Reshaping a minibinder against sulfate adenylate transferase subunit 1

The surface this binder covers is an exposed beta strand, together with the loops and helices beside it, on the GTPase-type sulfate adenylate transferase subunit 1 from Methanosarcina. The binder, 66 residues long, lays its second strand along the target's and pairs with it through backbone hydrogen bonds.

Target sequence, possibly a single domain: MNRNKIGVSVLVLAAATKGVSINAAVTEENIKKLSADITKSRTDVEVDLGATVYAQITSYYCAPATAKMLTKYYNDESPHQTTIYEMMNGVAPNGVTYPNQLLYYCSSNGMNKPDSFSTDTVSFAGAMNEINNGGPFASGVSGHVRMCRGYKISGSNEYLRIGDPNPIYFCVPYWEAFGSENKRIYVRS

Starting binder: MRRRRRRTFILSAVFPGAPPDSYIRITFDLSGLDLSDAEIRALAAFLAAEARRAFPRARFREELRD

Structures and outcomes alike are computed rather than measured, with each effect resting on how a modelled interface scores. Every step makes one or more swaps in the parent sequence, meaning the best binder so far, and is compared with it.

What happens with T to V at position 27 and D to Y at position 29? The pair is predicted to be advantageous and is carried forward. Both strand positions keep their backbone hydrogen bonds, to target D44 and R42 respectively. The tyrosine still rests against R42 and adds packing and a hydrogen bond with D44. Removing an acid near an acidic target residue plausibly helps, though the two swaps are not tested separately.

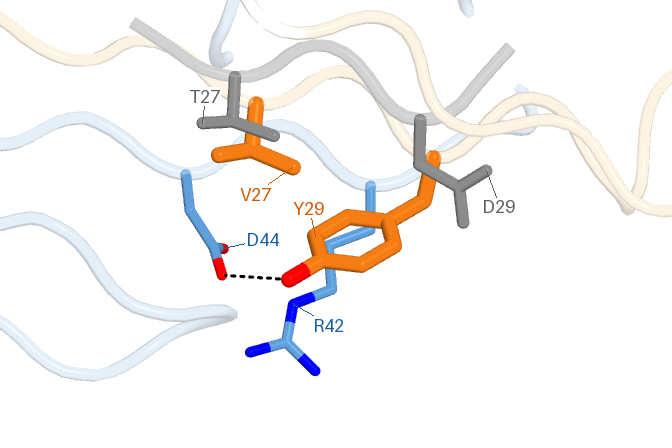
T to V at position 27 and D to Y at position 29 beside target R42 and D44, with old side chains gray, new ones orange and target residues blue. Throughout, dashed lines are the polar contacts of just the one model drawn; only those that persist from model to model count as bonds in the text.

How do Y to I at position 23 and R to A at position 25 fare? They bring a large predicted loss. In the parent sequence, binder Y23 hydrogen bonds to target E46 and lies across E46 and D48, while the backbone of binder R25 pairs with E46. The variant cannot be placed reliably, so it is only an inference that this acidic stretch prefers the polar originals.

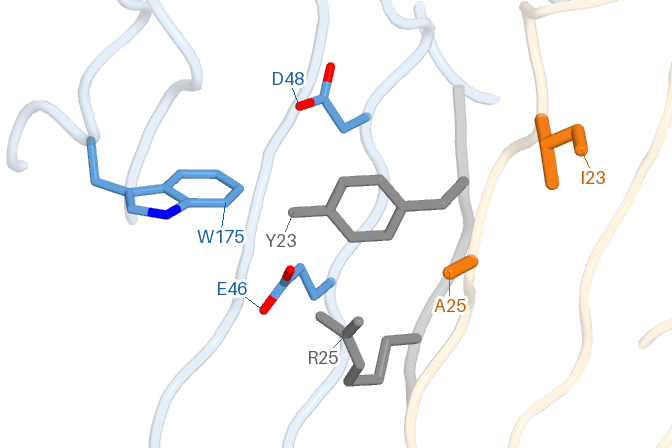
Y to I at position 23 and R to A at position 25, near target E46, D48 and W175.

What does F to I at position 28 do? It is predicted to be very damaging. Either side chain at this strand position packs against target T43, and binder L47 even gains a contact with target V12, so the contacts do not explain the drop.

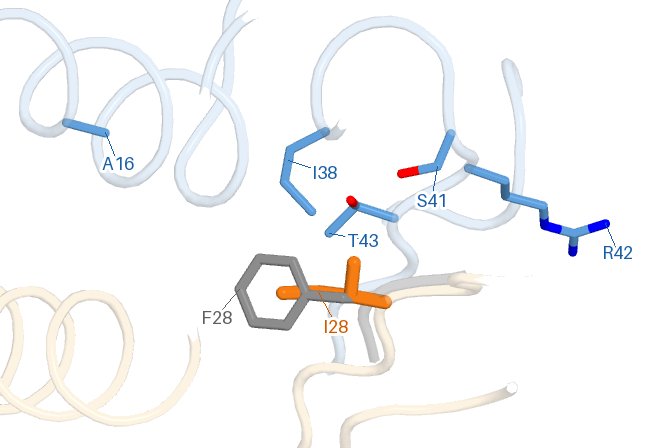
F to I at position 28, near target I38, R42 and T43.

What follows from A to K at position 18, I to G at position 24 and Y to I at position 29? The result is far inferior by the score, and no dependable complex emerges. Loop position 18 has no steady partner in the parent sequence, but binder I24 packs against target V47, and binder Y29 against target R42 and D44. Glycine removes a side chain and tends to loosen strands, which may contribute.

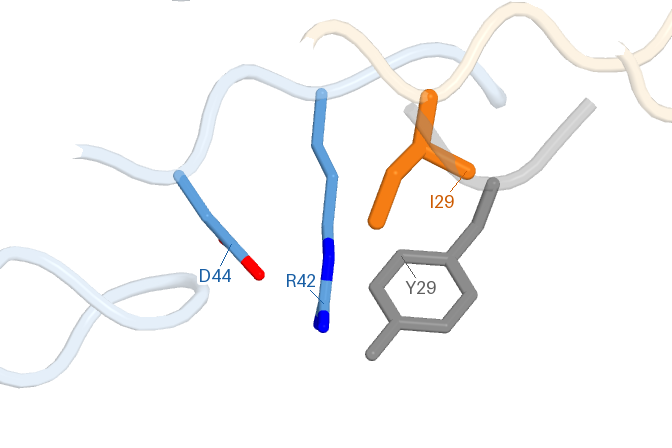
Y to I at position 29, beside target R42 and D44.

How does the design respond to F to W at position 55? This is a predicted gain, and the swap joins the parent sequence. The loop residue trades a contact with target V8 for one with target I6. The larger ring may cover this hydrophobic patch more fully.

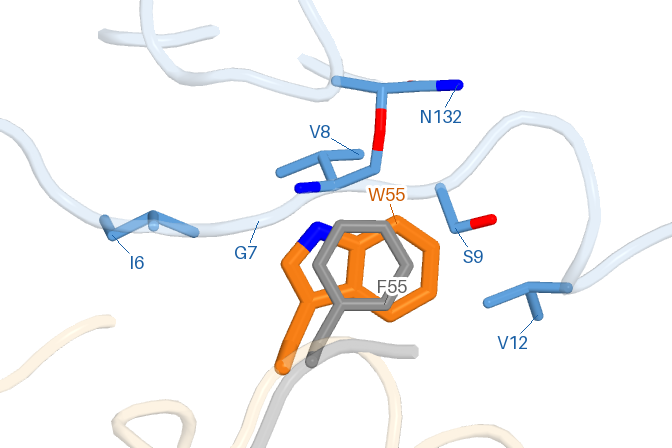
F to W at position 55, near target I6, V8 and N132.

What about F to S at position 15, D to L at position 21 and F to Y at position 28? Together they are inferior by the score. Loop residue 21 gives up a salt bridge to target R149, and its leucine only brushes target D48 and G50. The serine grazes target I6, and the tyrosine reaches target I38 as well as T43. The binder shifts, gaining some contacts but losing packing on target V45 and D37, so the cost may have several sources.

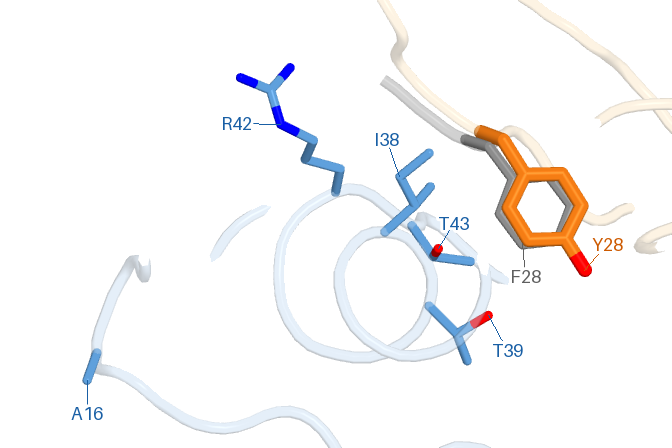
F to Y at position 28, near target I38, T39 and T43.

Where do R to E at position 25, V to S at position 27 and F to M at position 28 lead? The predicted loss is large. In the parent sequence these strand residues meet target E46, D44 and T43 respectively, whereas the variant's placement is uncertain. Repulsion between the new glutamate and the target's acids is one possible cause.

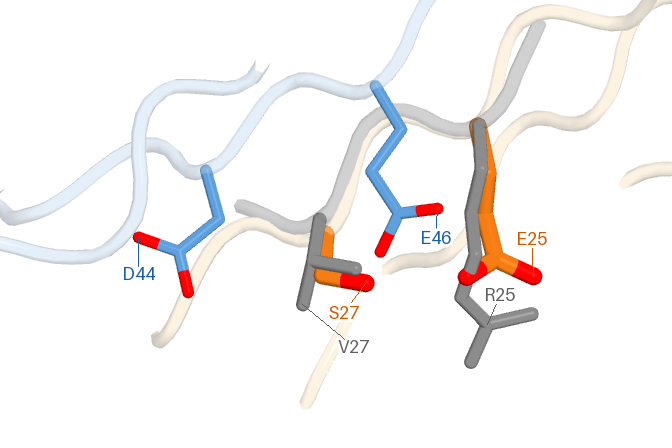
R to E at position 25 and V to S at position 27, overlaid on the parent sequence's pose beside target D44 and E46.

What is the effect of F to H at position 28? It is predicted to be tolerated, scoring about the same, and is not adopted. Histidine keeps the packing on target T43 and adds a hydrogen bond to it. The binder moves, however, losing the hydrogen bond from its Y29 to target D44 and contacts with target L34 and I38, which may offset the addition.

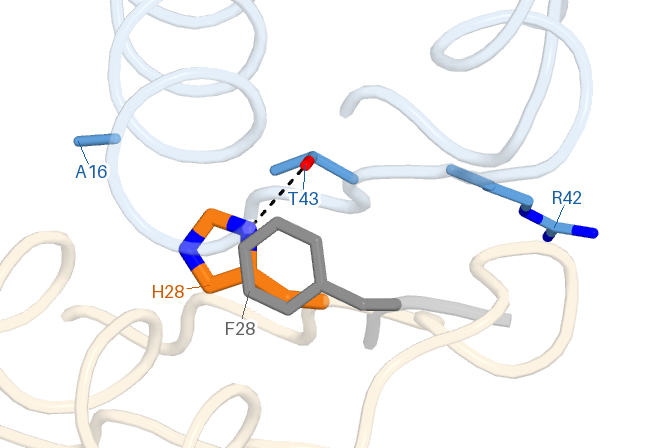
F to H at position 28, near target A16, R42 and T43.

How do F to L at position 28 and L to W at position 30 compare? They are far inferior by the score. Leucine makes only glancing contact with target R42 and T43, and loop residue 30 goes from grazing target I38 to grazing K40 and S41. The binder shifts, again losing the D44 hydrogen bond and the L34 contact on the target. A preference for a flat ring at position 28 would fit, although the tryptophan may share the blame.

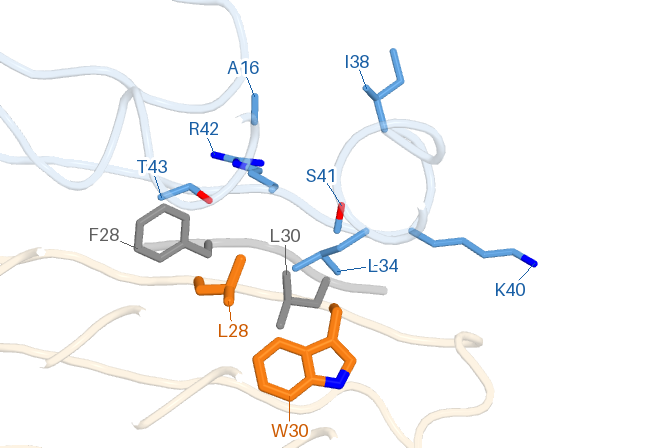
F to L at position 28 and L to W at position 30, near target I38, K40, S41 and T43.

What comes of F to V at position 15, V to T at position 27 and Y to P at position 29? The score is essentially unchanged, and the parent sequence stays. Proline, which has no backbone NH, still packs on target R42 but loses the tyrosine's hydrogen bonds, while threonine keeps the pairing with target D44. Other contacts go as the binder moves. In possible compensation, the valine reaches target L49 and binder R25 forms a salt bridge with target E46.

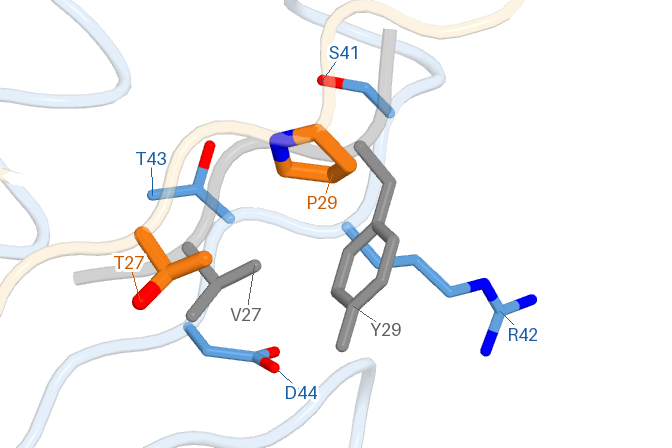
V to T at position 27 and Y to P at position 29, along target S41 to D44.

What if the swaps are Y to F at position 23, L to V at position 33 and F to Y at position 46? The set is predicted to be damaging. Phenylalanine keeps the packing on target E46 and D48 but has no hydroxyl to bond with E46. In a shifted pose, loop residue 33 moves from target D37 to I38, and helix residue 46 picks up target I31, K32 and S35. The missing hydrogen bond is a plausible cost, though it is not isolated.

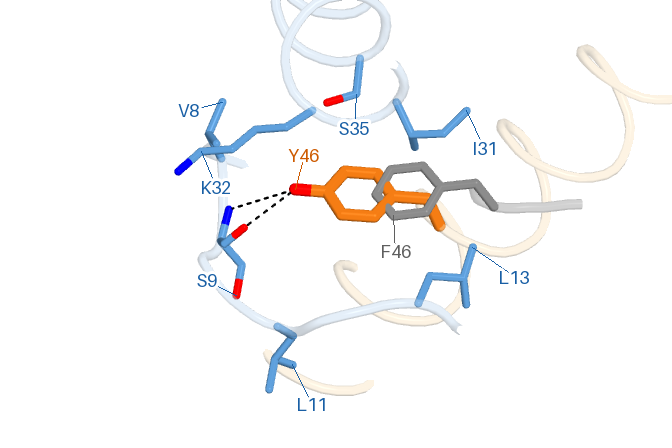
F to Y at position 46, near target I31, K32 and S35.

How does Y to W at position 23 perform alone? It gives a large predicted loss. Tryptophan keeps the backbone pairing and packing and also reaches target W175, while binder S22 gains a hydrogen bond to target L49. Yet the side-chain bond to target E46 disappears, suggesting that tyrosine's hydroxyl or its fit matters more than added surface.

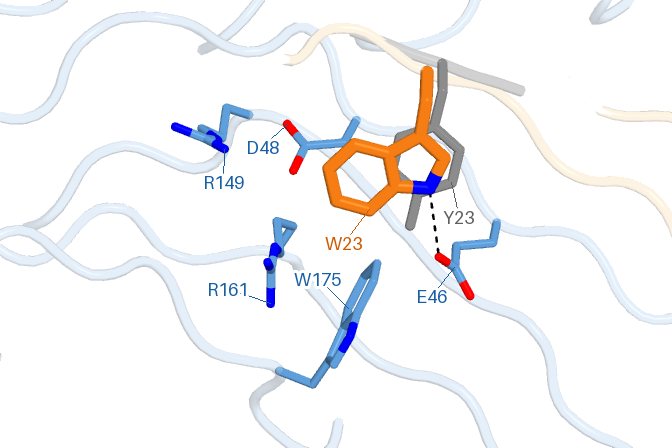
Y to W at position 23, near target E46, D48 and W175.

What results from I to V at position 26, L to G at position 35 and E to T at position 39? The combination is predicted to be strongly damaging. Valine still meets target V45, and helix residue 39 remains marginal, but glycine removes the loop's packing on target L34. The binder shifts and its Y29 loses the hydrogen bond to target D44. Similar losses are tolerated with histidine at position 28, so a looser binder fold may also be involved.

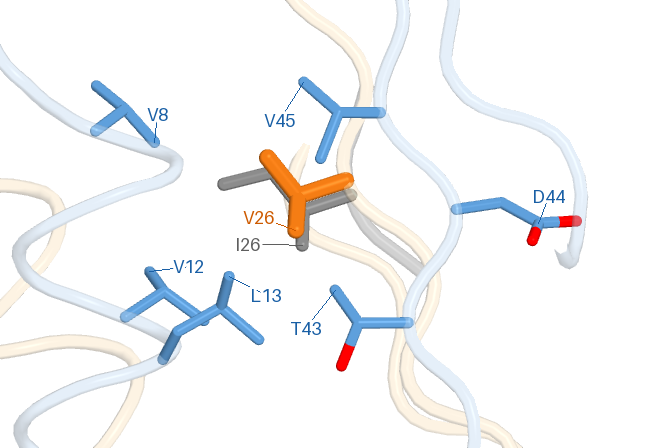
I to V at position 26, near target T43, D44 and V45.

What do A to G at position 13, F to H at position 28 and F to I at position 46 produce? The variant is superior by the score and becomes the parent sequence. Position 13, in the first strand, has no steady target contact before or after, and histidine again bonds to target T43. In the adjusted pose, isoleucine packs on target L11 and A15 where phenylalanine has no steady partner, and binder E50 also meets L11. Since histidine alone is neutral, this helix packing is a likely contributor, but the swaps may act together.

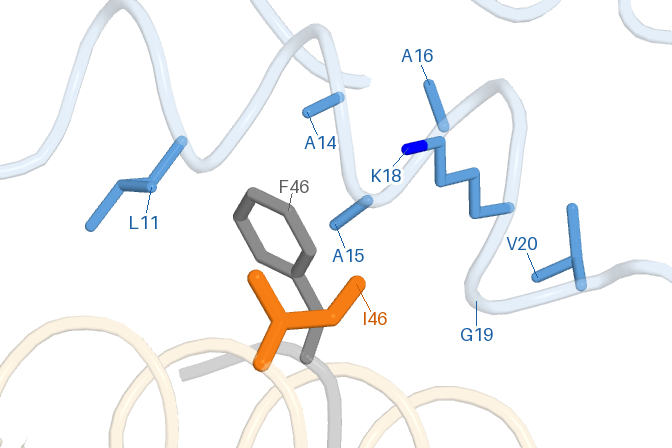
F to I at position 46, near target L11, A14 and A15.

How do R to H at position 25, I to Y at position 26 and A to W at position 54 turn out? They cause a large predicted loss. The backbone bond to target E46 survives, tyrosine packs on target I6, T43 and V45, and tryptophan engages target K5, I6 and N132, both replacing faint contacts. However, binder I46 loses target A15. The added bulk may disturb the helix packing, but the contacts do not account for so steep a fall.

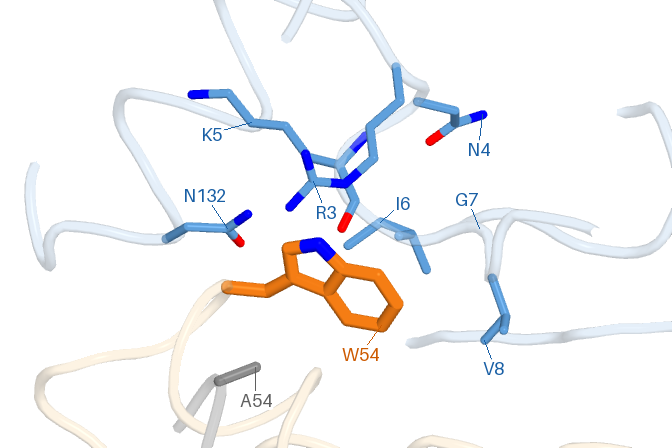
A to W at position 54, near target K5, I6 and N132.

What changes with G to D at position 32? The swap is predicted to be tolerated, with no real difference, and is not kept. Neither residue at this loop position holds a steady target contact, although binder D34 gains a backbone hydrogen bond to target K33.

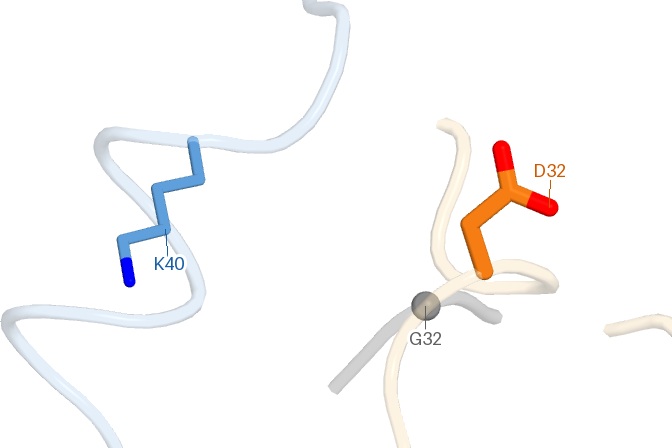
G to D at position 32, near target K40.

The best design overall carries A to G at position 13, T to V at 27, F to H at 28, D to Y at 29, F to I at 46 and F to W at 55. It is far superior to the start by the score, and its interface is confidently predicted.

Final binder: MRRRRRRTFILSGVFPGAPPDSYIRIVHYLSGLDLSDAEIRALAAILAAEARRAWPRARFREELRD

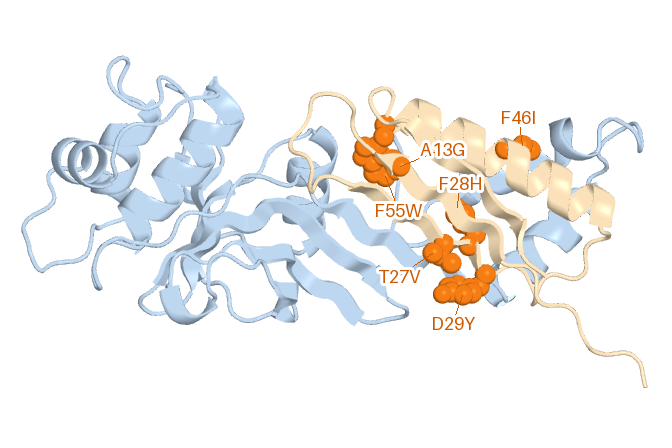
The whole final complex, with the target pale blue, the binder pale orange and side chains that differ from the start as orange spheres.

The predictions favor a binder whose positions 23, 25, 27 and 29 pair through the backbone with target D48, E46, D44 and R42. Along that strand they favor tyrosine at 23, bonded to target E46, and a compact flat ring, histidine or phenylalanine, at 28 against target T43. Tyrosine suits 29, though it is replaceable in one combination. Hydrophobic side chains complete the modelled interface: binder I24 on target V47, binder L33 and L35 on the target helix bearing L34, D37 and I38, binder I46 on target L11 and A15, and binder W55, which ends up against target N132.

The predictions argue against tryptophan at 23 and isoleucine at 28. Less directly, because these swaps come in groups, they discourage glycine at 24 or 35, replacing arginine at 25, and adding bulk at 26 and 54, where extra contacts accompany a poorer predicted interface.